The target is cytochrome c6.

Target sequence: ADIENGERIFTANCAACHAGGNNVIMPEKTLKKDALEANGMNAVSAITYQVTNGKNAMPAFGGRLSDSDIEDVANYVLSQSEQGWD

Starting minibinder: SDYERGRKYRLKFLKQMRKILRQLLKHPKYKKFMKKSPKAAKAVKKFIKSIKEFDKKIKKYPNLTSDESWDLTAKLVMDMIDANIVLVEIKAQ

All structures and outcomes here are computed predictions, untested by experiment.

## Step 1: Tyr9 and Gln16

Y9T/Q16L leaves predicted binding essentially unchanged. In the binder's first helix, Thr9 gives up Tyr9's contact with target Pro27, while Leu16 settles against target Val24, which glutamine only grazes. The loss and gain may offset each other, and the starting design remains the running best.

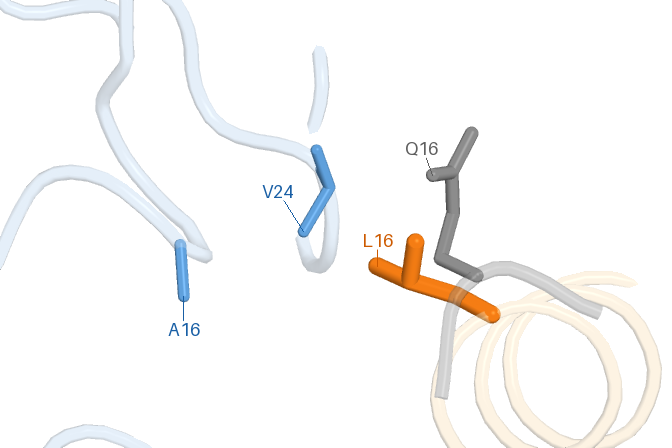
Q16L near target Ala16 and Val24, with the old side chain gray, the new one orange and target residues blue. These views use one predicted model apiece and draw its polar contacts as dashes; the description keeps to bonds found in a majority of the models.

## Step 2: Thr73

T73I, in the binder's fourth helix, is predicted to be neutral and is not kept. Threonine touches target Ile25 and Ala57, whereas isoleucine meets only Ala57, and binder Tyr9 slips off target Pro27.

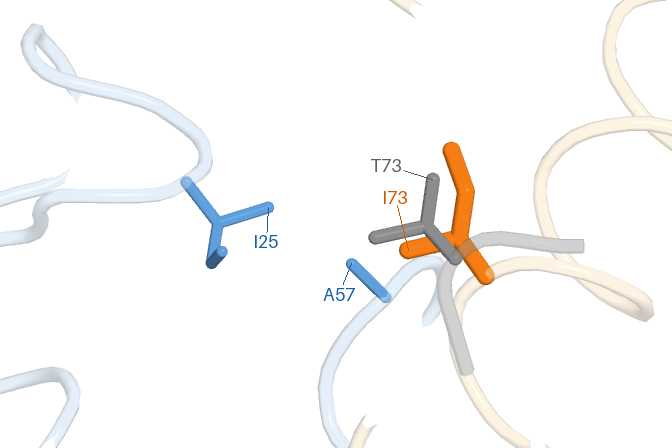
T73I beside target Ile25 and Ala57.

## Step 3: Thr73

With T73V, predicted affinity is about the same. Replacing the hydroxyl with a methyl preserves contact with target Ala57 but not Ile25. Extra hydrophobicity here brings no evident benefit in this background, so Thr73 stays.

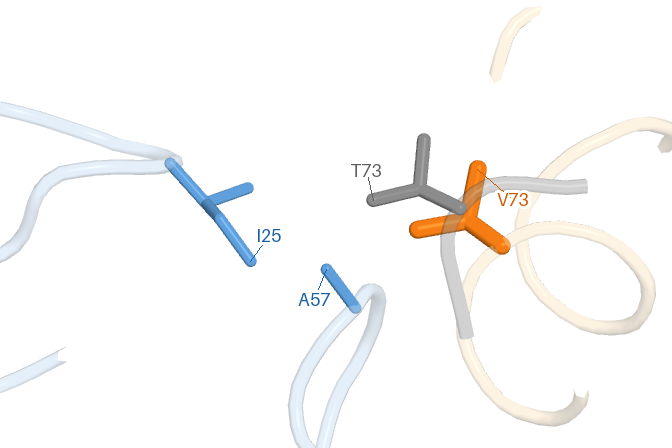
T73V with target Ile25 and Ala57.

## Step 4: Lys12 and Asn84

K12R/N84H improves predicted binding and becomes the running best. Lys12 has no lasting partner, but arginine reaches from the first helix to target Pro27. On the fourth helix, His84 retains asparagine's hydrogen bond to the backbone of target Ala12 and also rests against target Ala16, as suits a polar ring.

Either change could be responsible, and the gain comes despite binder Tyr9 and Thr73 leaving target Pro27 and Ile25, respectively.

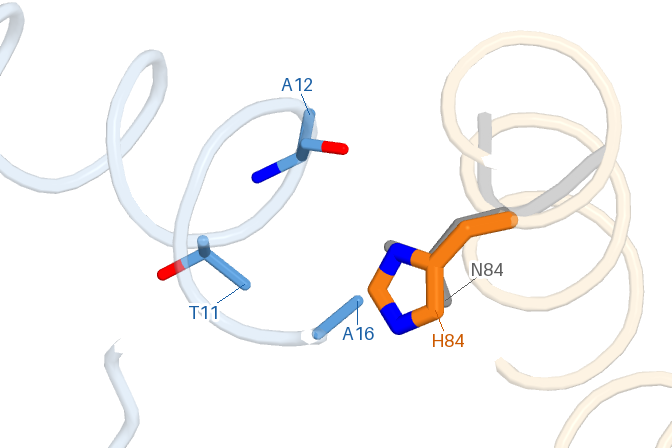
N84H alongside target Thr11, Ala12 and Ala16.

## Step 5: Tyr9 and Arg12

Predicted binding is unchanged by Y9F/R12V, which is set aside. Lacking the hydroxyl, Phe9 trades a hydrogen bond to target Glu28 for packing against target Ile25, and the short Val12 loses target Pro27. Binder Gln16 also leaves target Val24, and binder His84 loses its backbone hydrogen bond. The contacts do not explain why this costs so little.

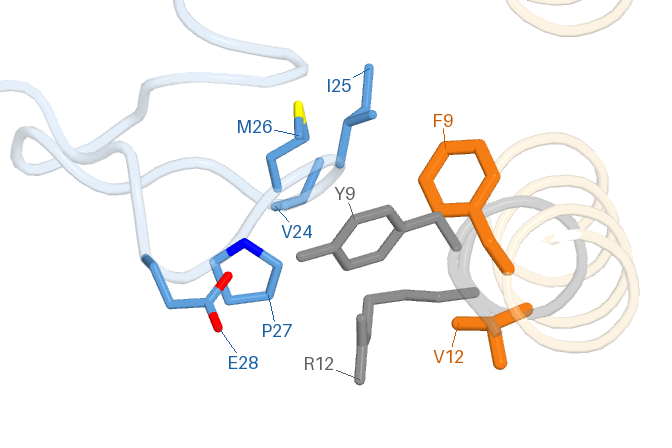
Y9F/R12V along the target loop from Val24 to Glu28.

## Step 6: Ile81

I81V is predicted to be neutral, so Ile81 stays. Valine still meets target Asn13 and Phe61, and binder Tyr9 regains target Pro27. A slightly smaller hydrophobic side chain seems adequate at this fourth-helix position.

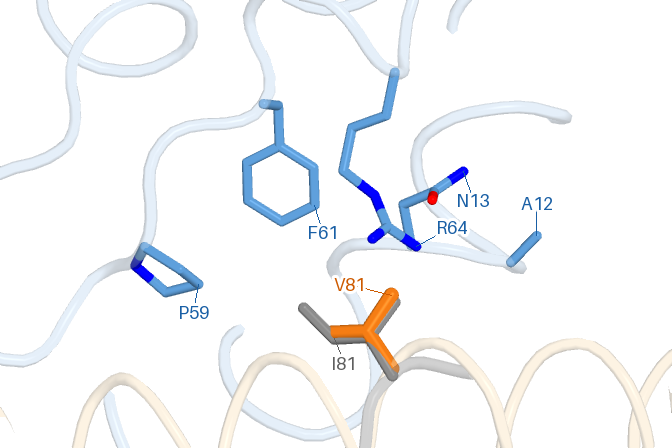
I81V among target Asn13, Pro59 and Phe61.

## Step 7: Gln16 and His84

Predicted affinity decreases with Q16I/H84E, and neither change is kept. Ile16 contacts target Val24 as glutamine does. Glu84, however, loses the hydrogen bond to target Ala12 and only brushes target Ala16, while binder Ile85 comes off Ala12. A carboxylate cannot donate a hydrogen bond to a backbone carbonyl, which may contribute, though the changes are not tested separately.

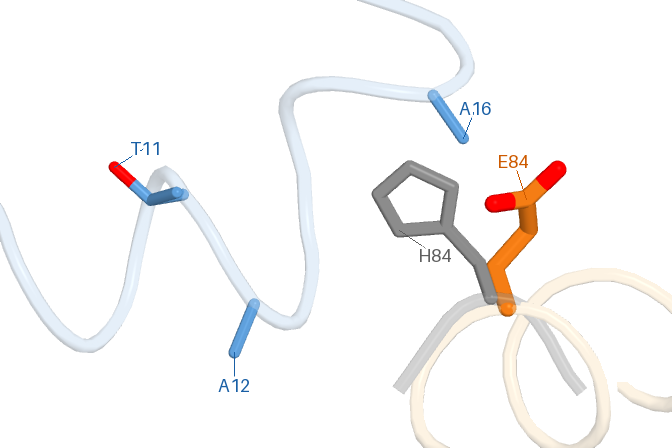
H84E facing target Thr11, Ala12 and Ala16.

## Step 8: Tyr9 and Arg12

Y9F/R12K makes no appreciable difference to predicted binding, and the running best stands. Phe9 again exchanges target Glu28 for Ile25, and lysine lets go of target Pro27. That arginine is dispensable here hints that His84 matters more in step 4, although Phe9 could be compensating.

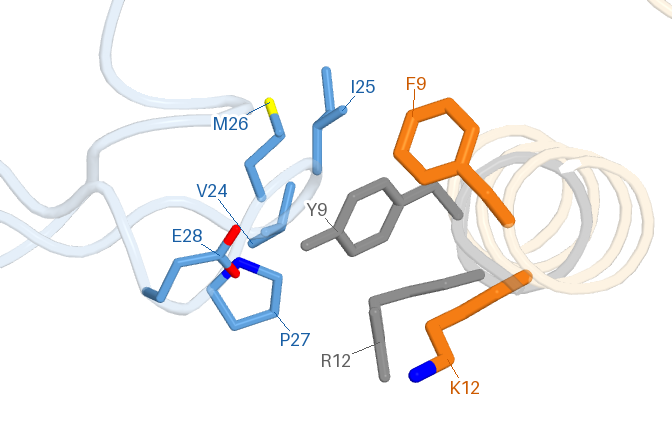
Y9F/R12K near target Ile25, Pro27 and Glu28.

## Step 9: Arg12 and His84

R12P/H84Y gives a predicted loss and is dropped. Pro12 makes no contact with target Pro27 and, lacking an amide hydrogen, may disturb the first helix. Tyr84 still lies against target Ala16 but forfeits the hydrogen bond to target Ala12. Either defect could outweigh the new contacts made by binder Arg5, Tyr9 and Gln16.

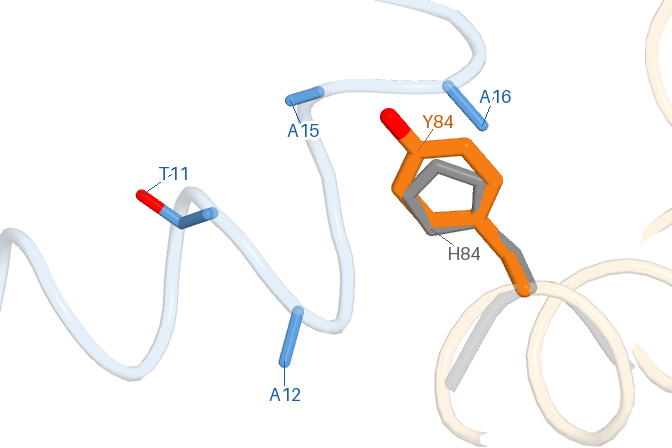
H84Y beside target Ala12, Ala15 and Ala16.

## Step 10: Ile85

I85Y reduces predicted binding and is not carried forward. Both side chains touch target Ala12, but with tyrosine present, neighboring binder His84 loses its hydrogen bond to that residue's backbone. The bulky ring probably alters how the fourth helix sits against the target helix.

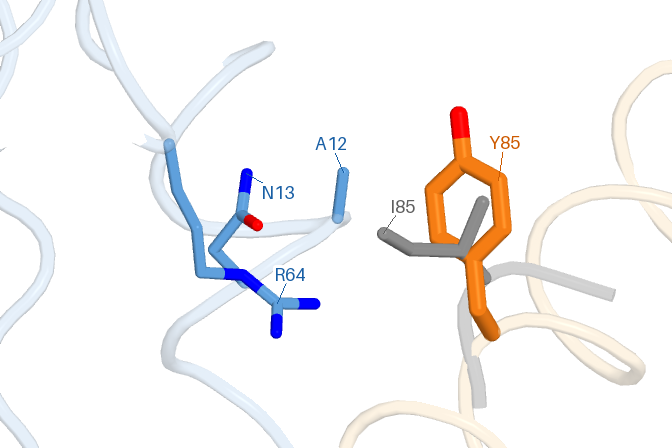
I85Y with target Ala12, Asn13 and Arg64.

## Step 11: Lys8 and Trp70

K8Q/W70L brings a large predicted gain and becomes the running best. Neither lysine nor glutamine at binder position 8 engages the target steadily. On the fourth helix, Leu70 keeps tryptophan's contacts with target Met26 and Asn56 but releases target Ala57, as binder Thr73 largely does too.

Elsewhere, binder Arg12 gains target Val24, binder Gln16 hydrogen-bonds to the backbone of target Ala16, and binder Ile81 reaches target Pro59. The smaller leucine may let both helices seat better, though removing the charge at position 8 could also contribute.

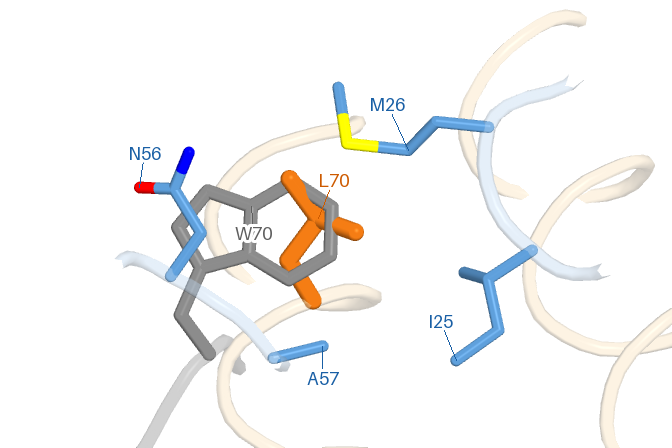
W70L among target Met26, Asn56 and Ala57.

## Step 12: Tyr9 and Thr73

Predicted affinity is much lower with Y9D/T73V, which is discarded. In the running best, Tyr9 lies against target Ile25 and Met26 and hydrogen-bonds to Glu28. Aspartate does none of this and may be repelled by that glutamate. Val73 firms up contact with target Ala57, but binder Leu70 and Ala74 lose target Met26 and Ala57, respectively. Asp9 is the likelier cause, since T73V alone is neutral, albeit in an earlier background.

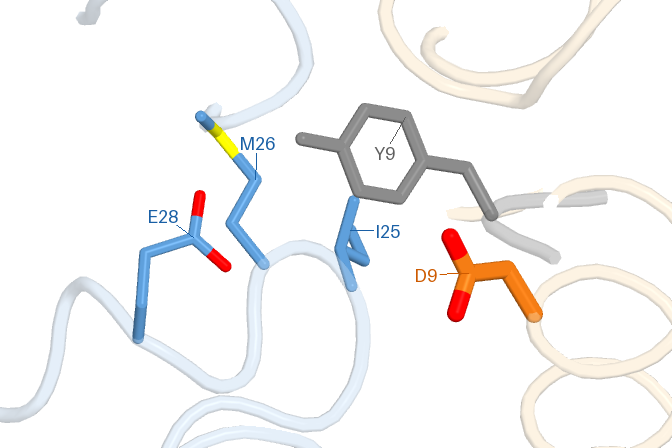
Y9D near target Ile25, Met26 and Glu28.

## Step 13: Gln16 and Ile81

Q16V/I81D is predicted to be strongly deleterious and is not kept. Val16 still touches target Val24 but cannot make glutamine's hydrogen bond, and binder Arg12 leaves Val24. Asp81 forms a salt bridge with target Arg64, yet loses target Pro59 and sits against target Phe61. Desolvating a charge on this nonpolar patch may cost more than the salt bridge returns, though both changes could share the blame.

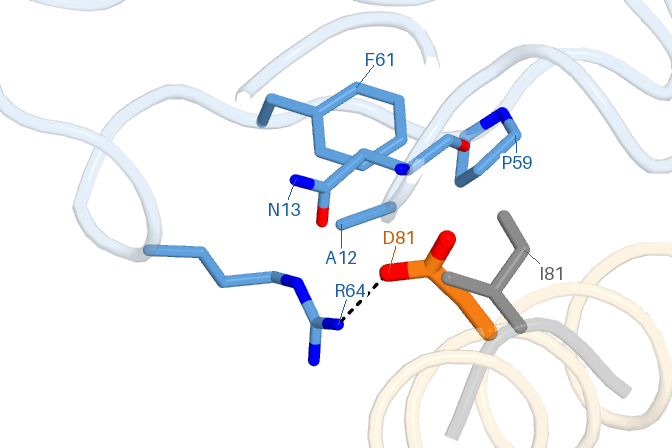
I81D among target Pro59, Phe61 and Arg64.

## Step 14: Tyr9 and Leu70

Y9F/L70E causes a large predicted loss, leaving the running best in place. Phe9 keeps only target Ile25 and Glu70 only target Asn56, so neither covers target Met26. Binder Arg12 loses target Val24 and Pro27, and binder Gln16 loses its hydrogen bond. A carboxylate is plausibly a poor neighbor for methionine, and Phe9 is tolerated in earlier pairs, although Tyr9 now has more to lose.

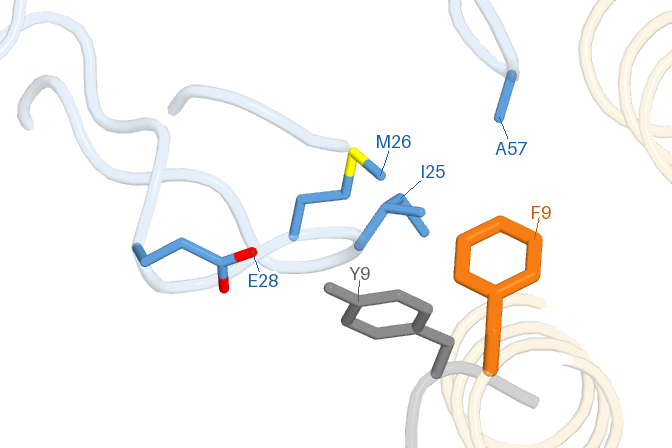
Y9F beside target Ile25, Met26 and Glu28.

## Step 15: Thr73

Predicted affinity increases with T73I, making it the running best. Threonine only skims target Ala57 in this background, and isoleucine closes the gap. Binder Arg12 adds packing and a backbone hydrogen bond with target Ile25, and binder Ile81 picks up target Asn13, although binder Ala74 loses Ala57. The same change is neutral in step 2, so context matters: perhaps isoleucine becomes useful once binder Trp70 no longer covers Ala57.

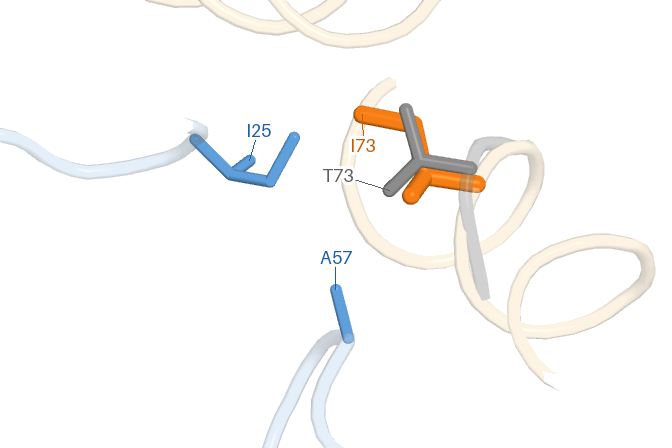
T73I near target Ile25 and Ala57.

## Step 16: Leu70 and Ile85

Predicted binding is sharply reduced by L70E/I85Y, which is rejected. Glu70 again keeps target Asn56 and loses Met26, while Tyr85 stays on target Ala12. Binder Arg12 parts from target Ile25 and binder Ile81 from target Asn13, and new packing by binder Ile73, Met80 and Val88 does not compensate. Both changes probably hurt, given steps 10 and 14.

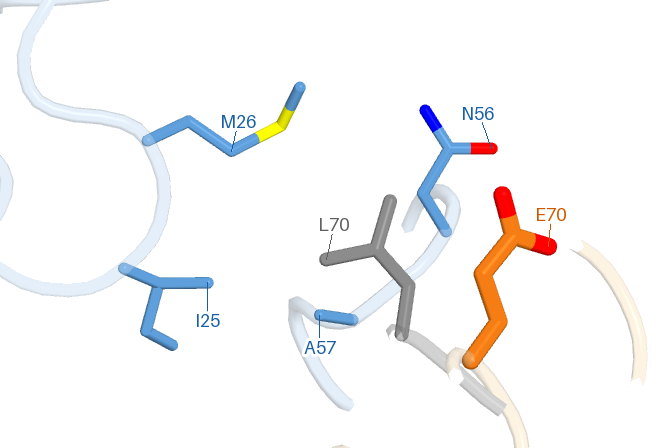
L70E with target Met26, Asn56 and Ala57.

## What the predictions favor

The best design overall comes from step 15. It carries K8Q/K12R/W70L/T73I/N84H and has much higher predicted affinity than the start, with a confidently modelled interface.

Final sequence: SDYERGRQYRLRFLKQMRKILRQLLKHPKYKKFMKKSPKAAKAVKKFIKSIKEFDKKIKKYPNLTSDESLDLIAKLVMDMIDAHIVLVEIKAQ

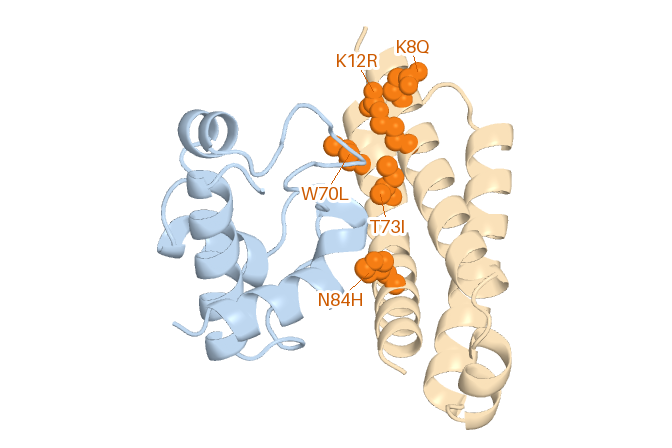
The final complex, with the target pale blue, the binder pale orange and side chains that differ from the start as orange spheres.

The predictions favor a largely hydrophobic two-helix face, supported by hydrogen bonds to the target backbone. On the binder's first helix, Tyr9, Arg12, Phe13 and Gln16 cover the target loop from Val24 to Glu28. An aromatic ring appears to suit position 9, and long hydrogen-bond donors suit 12 and 16, although earlier backgrounds tolerate substitutions at all three.

On the fourth helix, medium aliphatic side chains are favored: Leu70 against target Met26 and Asn56, Ile73 against target Ala57, Ile81 against target Pro59 and Phe61, and Ile85 against target Ala12. Position 84 does best with histidine, which both packs and hydrogen-bonds to the target helix. Binder Val77 and Met78 cover target Pro59, and binder Asp82 pairs with target Arg64, but these positions, like Phe13, are never varied.

The predictions argue against tyrosine at binder position 85 and, on the evidence of paired changes, against acidic residues at 9, 70, 81 and 84, proline at 12 and tyrosine at 84.